Side-chain swaps in a minibinder against an endonuclease domain-containing protein

The target is an endonuclease domain-containing protein from the Terrabacteria group, and the sequence used here may be a single domain of it. The site spans strand residues and the helices and loops around them, mixing hydrophobic, polar and charged groups.

Target sequence: MPVHLPYNRNLIDRAKQLRKNLTPAEKKLWYDYLHTFKYRVLRQRPIDHFIVDFYCRKLKLVIEVDGESHFTEQQQAYDIERTQKLESYGLTVLRFTNQQVLQDFAGVCAVIEAVEVPSRA

The binder is a helical minibinder of 93 residues, starting from this sequence: DVMADFIRYLQRALYMPFDARLLRELRRRLERIIRYLRKFRRPVAQHALRMSQSFLRFVQRSERAGRVDKGQLRRDILSAIEVLKVVYARERR

A model of the two together, with the target as the first chain:
């Protein structure tokens, strides 16, 4: 049974704006790899009250490109809640830094390529 | 197995104090995993190698400074766990 992911409708306009303002690393990953990926990948997809950078339904995969250190306890709590909630929907979360995408692009793609379609058993 | 042991250590490390003792143990284990990863030629393992080398440099700088950016350390640990799980699954047998 495919994962049914709720989302907050108020995020639709925000997601559209985010798709128009991708970071350089997000643009590179999308246009050079994910746009023509073997399975459909959506950009800036609302899930619950979050917007994830990239989502592949077939792989149950979220890909996040994070460029900045997070120093506050509030931001750390938010990242934990986000990860826990995404995992509760059966999603795998892969995170890459901007530097990894820009400077080790082949490696980033190889990691994504290695993710297997989840088994029903 | 060297990789599985390191993944389990990283999972535990998330709940330990981020202090000089942890940094020394991380450095030792990163040096070991880097040596281990060099034997694999697939791009997925090469990415994990470069990630581990970058992580080691951060740990070494933090040791020399006598302090650590705890947010960056947490993100490096989480990223390493996720990437190494993929590599481990790919390189088994």
């Amino acid at each position: 049974m495919p994962v049914h992911l709720p989302y907050n409708r108020n995020l639709i306009d925000r997601a559209k704006q985010l798709r128009k303002n991708l970071t350089p690393a997000e643009k590179k990953l999308w246009y050079d790899y994910l746009h023509t990926f073997k399975y459909r990948v959506l950009r800036q997809r609302p899930i619950d009250h979050f917007i994830v950078d990239f989502y592949c339904r077939k792989l149950k995969l979220v890909i996040e490109v994070d460029g900045e250190s997070h120093f506050t306890e509030q931001q750390q709590a938010y990242d934990i809640e986000r990860t826990q909630k995404l995992e509760s929907y059966g999603l795998t979360v892969l995170r890459f830094t901007n530097q990894q995408v820009l400077q080790d692009f082949a490696g980033v793609c190889a990691v994504i390529e290695a993710v297997e379609v989840p088994s029903r058993a | 197995d060297v990789m599985a042991d390191f993944i389990r250590y990283l999972q535990r490390a998330l709940y330990m104090p981020f202090d000089a003792r942890l940094l020394r143990e991380l450095r030792r284990r990163l040096e070991r995993i880097i040596r281990y990863l060099r034997k694999f030629r697939r791009p997925v393992a090469q990415h994990a190698l470069r990630m581990s080398q970058s992580f080691l440099r951060f740990v070494q700088r933090s040791e020399r400074a006598g302090r650590v950016d705890k947010g960056q350390l947490r993100r490096d640990i989480l990223s390493a766990i996720e990437v190494l799980k993929v590599v481990y699954a790919r390189e088994r047998r």

All structures and binding effects here are model predictions, not experimental findings. Each trial makes one or more swaps in the parent sequence, meaning the best binder so far, and is judged against it.

Trial 1 makes p.Asp69Ser/p.Val86Ala/p.Arg90Met, the first in a loop and the others in helix 4. The starting binder cannot be placed reliably on the target, so the old residues have no assignable contacts. The model suggests that these swaps loosen binding. The variant is also unplaced, leaving the cause unclear, and the parent sequence stays.

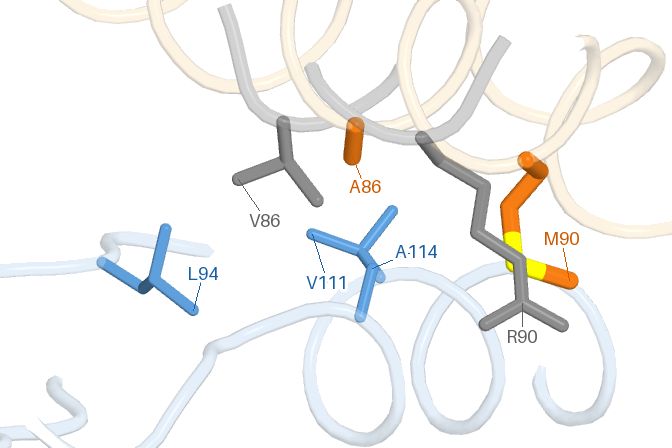
The p.Val86Ala/p.Arg90Met swaps near target Leu94, Val111 and Ala114, with old side chains gray, new ones orange and target residues blue. Only one of the repeated predictions is pictured each time, with dashes for its possible hydrogen bonds; a bond that most other predictions lack is treated as absent in the text.

Trial 2 makes p.Pro43Val in helix 3, again with no contacts to start from. Swapping in valine is predicted to leave an about equally good binder. Removing a proline frees the backbone, but no dependable pose emerges, and the swap is not kept.

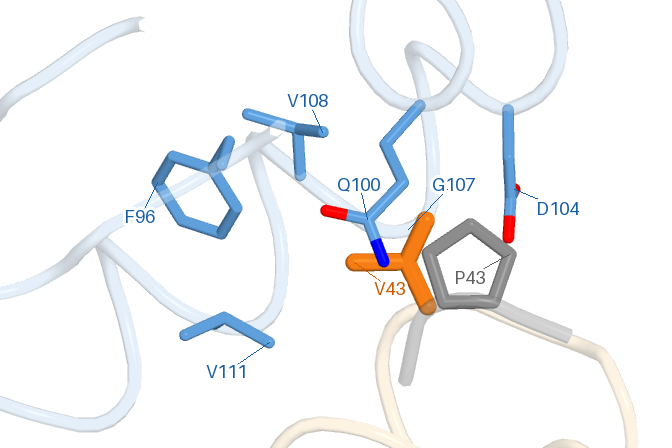
The p.Pro43Val swap, with the old binder laid onto the new pose, and target Phe96, Gly107 and Val111.

Trial 3 makes p.Gln72His in helix 4, where the glutamine has no established partner. One would expect this variant to bind about as tightly as the parent sequence. Trading one polar side chain for another leaves the placement uncertain, and glutamine stays.

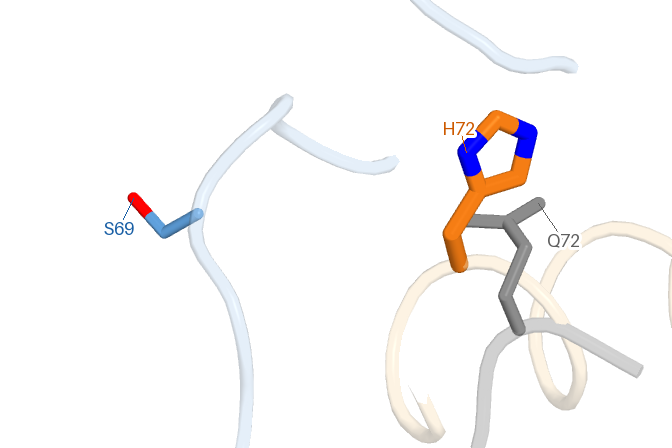
The p.Gln72His swap near target Ser69.

Trial 4 makes p.Arg50Ala/p.Arg74Lys/p.Arg90Gln, replacing arginines of unknown contacts in helices 3 and 4. Put simply, the binder is predicted to stick less tightly. It loses positive charge, but without a trustworthy pose that cannot be tied to the result. The swaps are dropped.

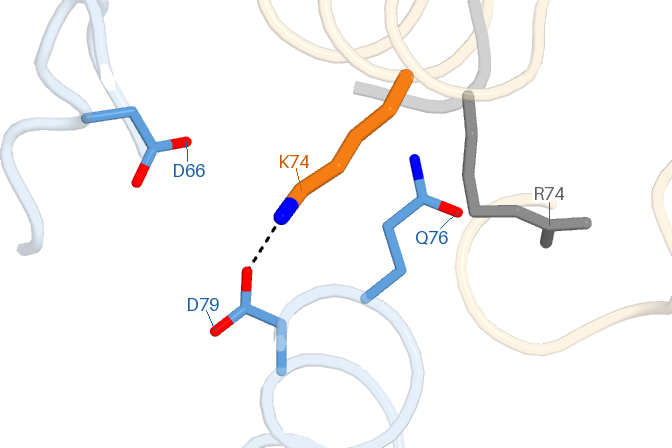
The p.Arg74Lys swap near target Asp66, Gln76 and Asp79.

Trial 5 makes p.Pro43Arg/p.Gly71Ala/p.Arg75Glu in the same helices, whose partners are still undefined. Once these swaps are made, the modeled interaction is undermined. No reliable contacts appear to explain why, and the parent sequence stands.

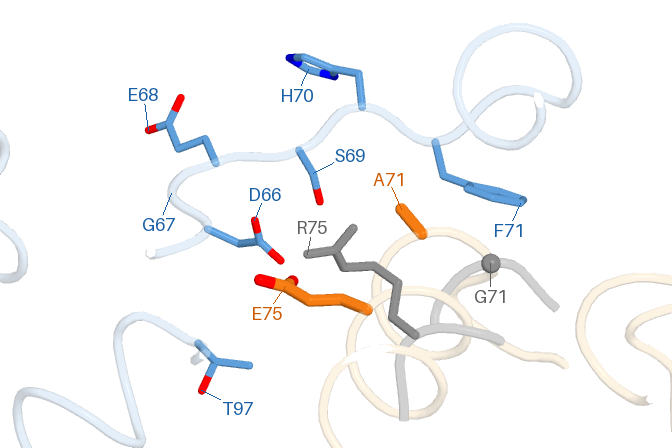
The p.Gly71Ala/p.Arg75Glu swaps near target Asp66, Glu68, Phe71 and Thr97.

Trial 6 makes p.Met51Val/p.Arg75Leu/p.Arg90Pro, also in helices 3 and 4 of the unplaced binder. This combination tends to worsen predicted binding and is set aside. Proline may disturb helix 4, although the variant has no settled pose and no swap can be singled out.

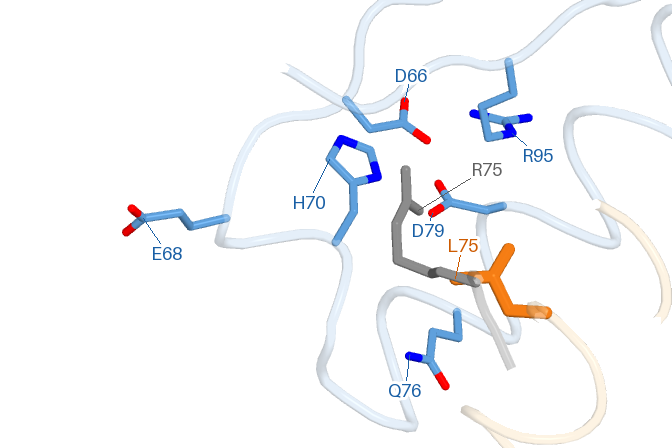
The p.Arg75Leu swap near target Asp66, Glu68, Asp79 and Arg95.

Trial 7 makes p.His47Phe in helix 3, where the histidine has no defined contacts. The modeled complex suggests that this swap greatly tightens binding. The binder now takes a clear pose, with Phe47 resting against target Phe96, Gln100, Asp104, Gly107, Val108 and Val111. The largely hydrophobic center of this patch probably prefers a nonpolar side chain to the polar histidine. This variant becomes the parent sequence.

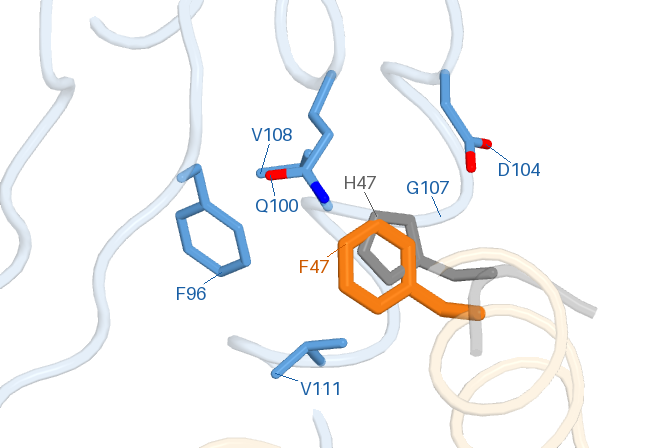
The p.His47Phe swap with target Phe96, Gln100, Asp104, Gly107, Val108 and Val111.

Trial 8 makes p.Tyr15Lys/p.Pro43Ala/p.Phe47Ser. Binder Tyr15, in helix 1, hydrogen-bonds to target Gln84, Pro43 grazes target Ala110, and Phe47 covers the patch just described. Swapping in all three is predicted to leave a far weaker binder, so none is kept.

Binder Lys15 only brushes target Gln76, Ala43 still grazes target Ala110, and Ser47 touches just target Gly107, hydrogen-bonding to its backbone. The pose shifts, and helix 4 gains contacts with target Asp79, Arg95 and Gln100, while the binder loses others with target Ile80, Thr83 and Glu116. A polar serine on the hydrophobic patch is a plausible cause, but losing the tyrosine may also matter.

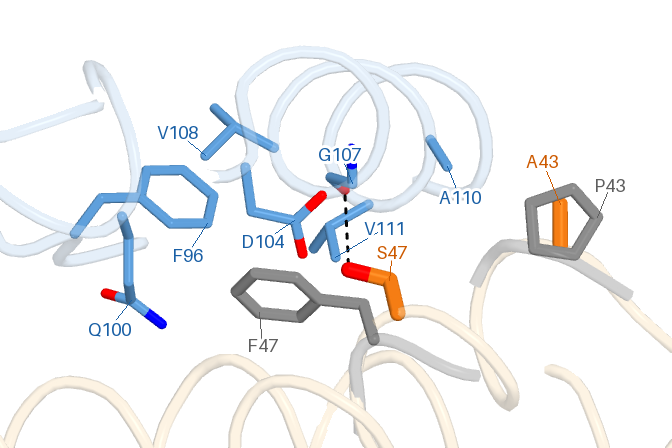
The p.Pro43Ala/p.Phe47Ser swaps near target Phe96, Gly107, Ala110 and Val111.

Trial 9 makes p.Val86Leu in helix 4, where valine lies against target Ala114 and Val115. Put simply, the binder is expected to stick about as before. Leucine touches target Leu94 and Val115, while binder Arg93 loses contact with target Glu116. This looks like an even trade of packing, and valine stays.

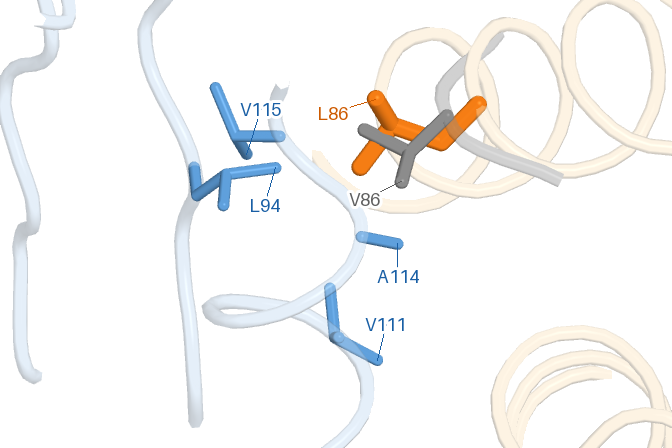
The p.Val86Leu swap near target Leu94, Val111, Ala114 and Val115.

Trial 10 makes p.Phe47Asp, replacing the ring that lies over target Phe96, Gly107, Val108 and Val111. Once it is made, the predicted interaction is severely undermined, and the binder no longer has a dependable pose. Burying a carboxylate on a hydrophobic surface, close to target Asp104, is probably costly. The swap is dropped.

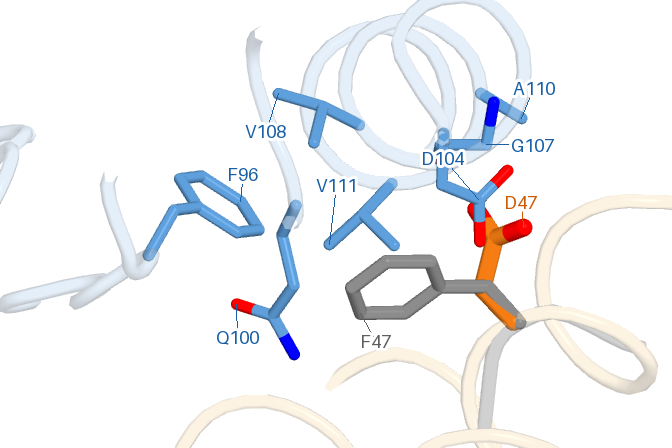
The p.Phe47Asp variant laid onto the earlier design's pose, with target Phe96, Asp104, Gly107 and Val111.

Trial 11 makes p.Glu82Ser in helix 4, where glutamate touches target Val93 and sits near the like charge of target Glu87. This swap tends to improve predicted binding, and it joins the parent sequence.

Ser82 fits against target Leu94 and hydrogen-bonds to the backbone of target Arg95. The pose shifts: binder Leu14 gains a backbone hydrogen bond to target Gln76, and binder Lys70 and Arg74 reach target Phe71. Binder Arg74 leaves target Ile80, and binder Leu78 leaves target Thr83. The small neutral side chain likely relieves repulsion and lets the helix settle against the target's strand.

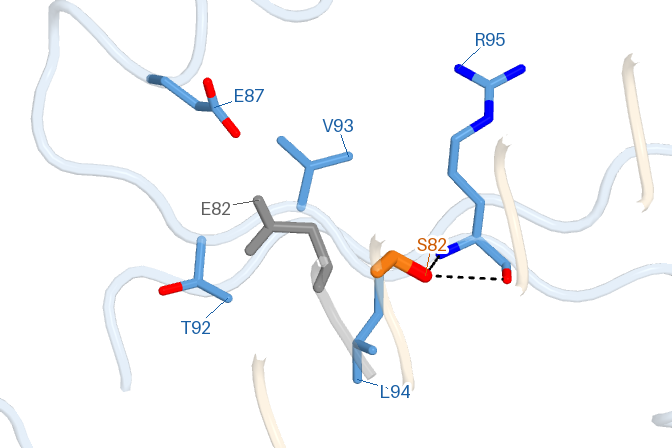
The p.Glu82Ser swap near target Glu87, Val93, Leu94 and Arg95.

Trial 12 makes p.Val86Trp, at a valine that now touches target Leu94, Ala114 and Val115. The modeled complex suggests that this loosens binding. Tryptophan keeps those partners, and contacts form elsewhere with target Gly67, Asp79 and Ile80, but binder Val44 comes away from target Ala114. The bulky ring may crowd the place where helices 3 and 4 meet the target. Valine is retained.

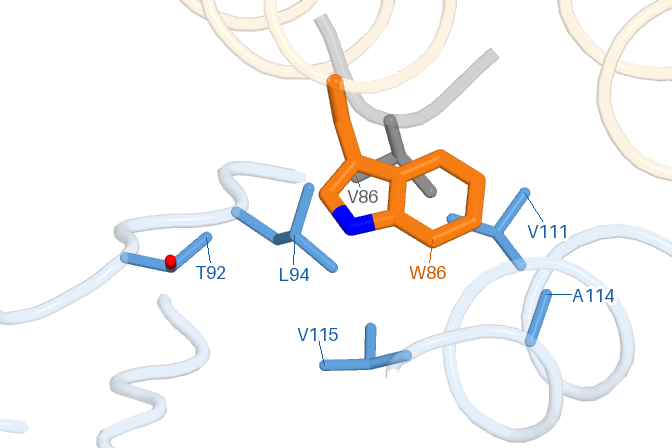
The p.Val86Trp swap near target Leu94, Val111, Ala114 and Val115.

Trial 13 makes p.Leu14Tyr in helix 1, where leucine has a backbone hydrogen bond to target Gln76. Swapping in tyrosine is predicted to leave a roughly equal binder. Tyr14 keeps that bond, lies against target Gln76 and Ile80, and hydrogen-bonds to target Asp79, which binder Leu78 now touches too. The new contacts may only repay the cost of stripping water from polar groups. The swap is not carried forward.

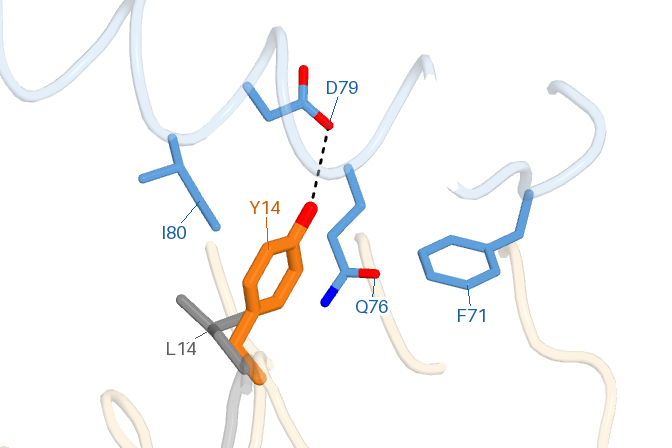
The p.Leu14Tyr swap near target Phe71, Gln76, Asp79 and Ile80.

Trial 14 makes p.Phe47Arg, with the ring still covering the patch around target Phe96 and Val108. One would expect this variant to bind far more weakly than the parent sequence. Arginine touches only target Gly107 and Ala110 and forms no salt bridge with target Asp104. The patch seems to tolerate neither sign of charge, and the swap is discarded.

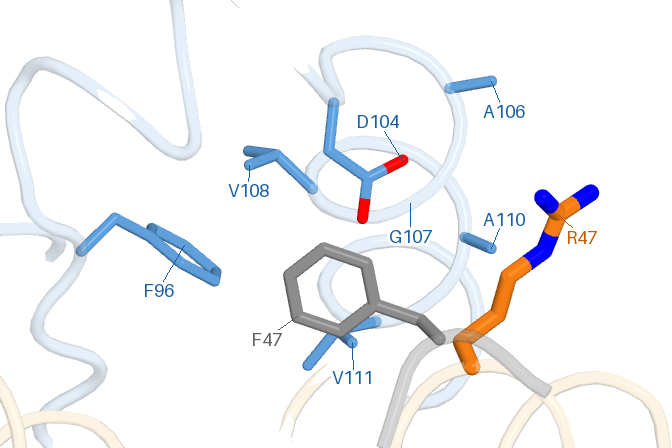
The p.Phe47Arg swap near target Phe96, Asp104, Gly107 and Ala110.

Trial 15 makes p.Phe47Ala/p.Arg74Asp/p.Leu78Met. Binder Phe47 occupies its hydrophobic patch. In helix 4, Arg74 touches target Phe71 and forms a salt bridge with target Asp79, but lies near the positive target Arg95, against which binder Leu78 rests. Put simply, the swaps are predicted to make the binder stick more tightly, and all three enter the parent sequence.

Ala47 touches only target Gly107, but binder Met51 now reaches target Gln100 and Gly107, perhaps partly replacing the ring. Asp74 contacts target Phe71 and Gln76 and hydrogen-bonds to the latter, though it sits near the negative target Asp79. Met78 spans target Asp79 and Arg95, and binder Leu14 gains target Ile80. Alanine may be tolerated because it keeps position 47 nonpolar, but no single swap can take the credit.

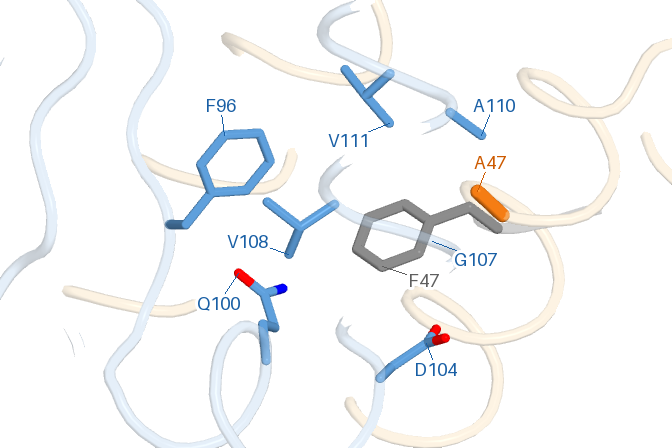
The p.Phe47Ala swap near target Phe96, Gln100, Gly107 and Val111.

Trial 16 makes p.Ser79Lys in helix 4, where serine hydrogen-bonds to target Gln100 and the backbone of target Arg95. Once it is made, the computed interaction is badly undermined. Lysine lies against target Arg95, Phe96, Thr97 and Gln100 with neither bond, and binder Met51 loses target Gln100, Gly107 and Val108. The long, charged side chain probably wedges a close interface apart, and serine stays.

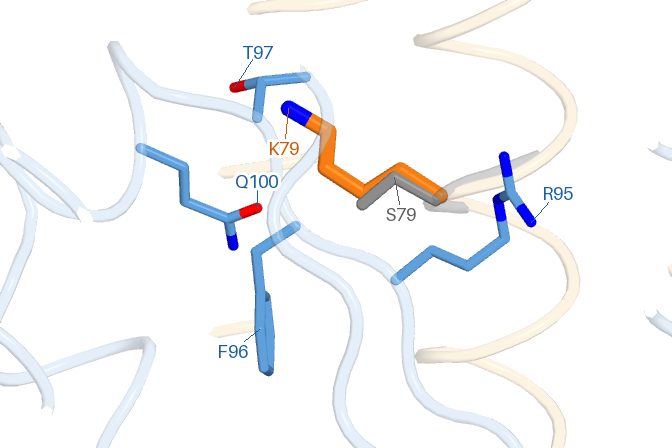
The p.Ser79Lys swap near target Arg95, Phe96, Thr97 and Gln100.

Trial 17 makes p.Lys70Leu in helix 4, where lysine leans on target Phe71. This swap tends to leave predicted binding alone. Leucine meets the same ring, suggesting that either hydrocarbon chain will serve and the charge matters little. The parent sequence is unchanged.

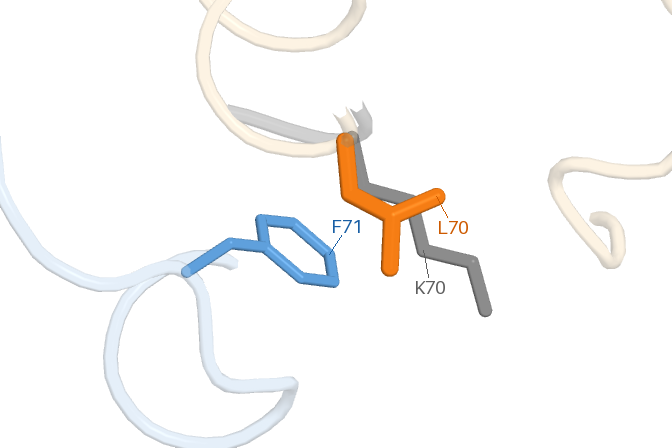
The p.Lys70Leu swap beside target Phe71.

Trial 18 makes p.Asp76Gly in helix 4, where aspartate only skims target Thr97. The modeled complex suggests essentially no change in binding. Glycine makes no lasting contact with the target, and there was probably little to lose. The swap is not adopted.

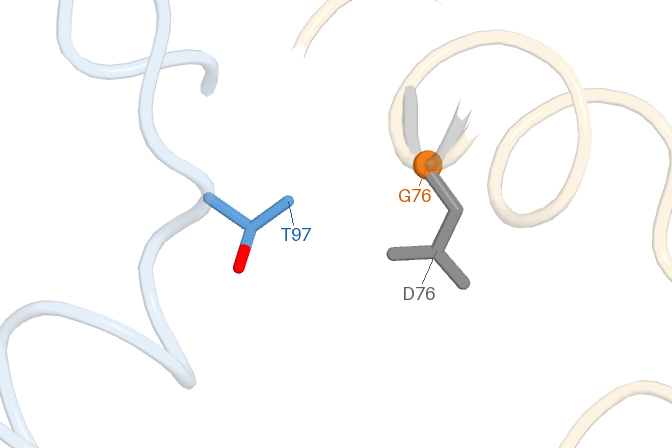
The p.Asp76Gly swap beside target Thr97.

The best design overall comes from trial 15. It differs from the start by p.His47Ala/p.Arg74Asp/p.Leu78Met/p.Glu82Ser, has a confidently modeled interface, and is predicted to bind far better.

Its sequence is: DVMADFIRYLQRALYMPFDARLLRELRRRLERIIRYLRKFRRPVAQAALRMSQSFLRFVQRSERAGRVDKGQLDRDIMSAISVLKVVYARERR

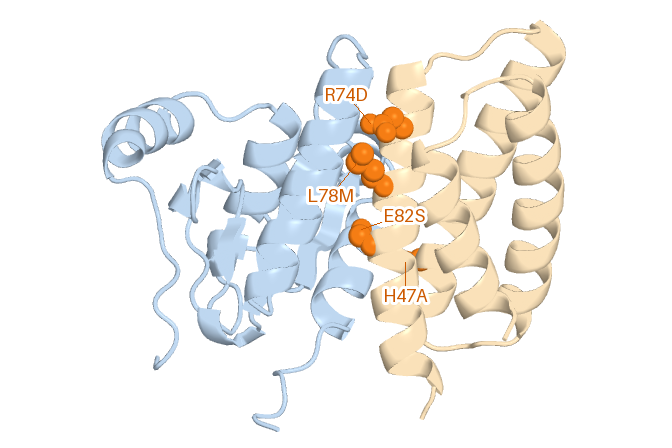
The whole final complex, with the target pale blue, the binder pale orange and side chains that differ from the start as orange spheres.

The predictions favor a binder that lays helix 4 closely along the target's strand, with small polar side chains at positions 79 and 82. Serines there both hydrogen-bond to the backbone of target Arg95. Nonpolar packing lies alongside: binder Val44, Val83 and Val86 together cover target Leu94, Phe96, Val111, Ala114 and Val115, and either valine or leucine suits position 86. Helix 3 does best with a nonpolar face over target Gly107, supplied by binder Phe47, or by Ala47 and Met51 in the company of Asp74 and Met78.

Around this center, binder Leu14 and Tyr15 rest on target Ile80, and binder Phe18, Lys70 and Asp74 surround target Phe71. Binder Arg50, Lys85 and Arg90 form modeled salt bridges with target Asp104, Glu87 and Glu116, respectively, though no trial isolates their value. Binder positions 14, 70 and 76 accept the swaps tried without clear gain or loss. The predictions argue against a charge at position 47, lysine at 79, glutamate at 82 and a ring as large as tryptophan at 86.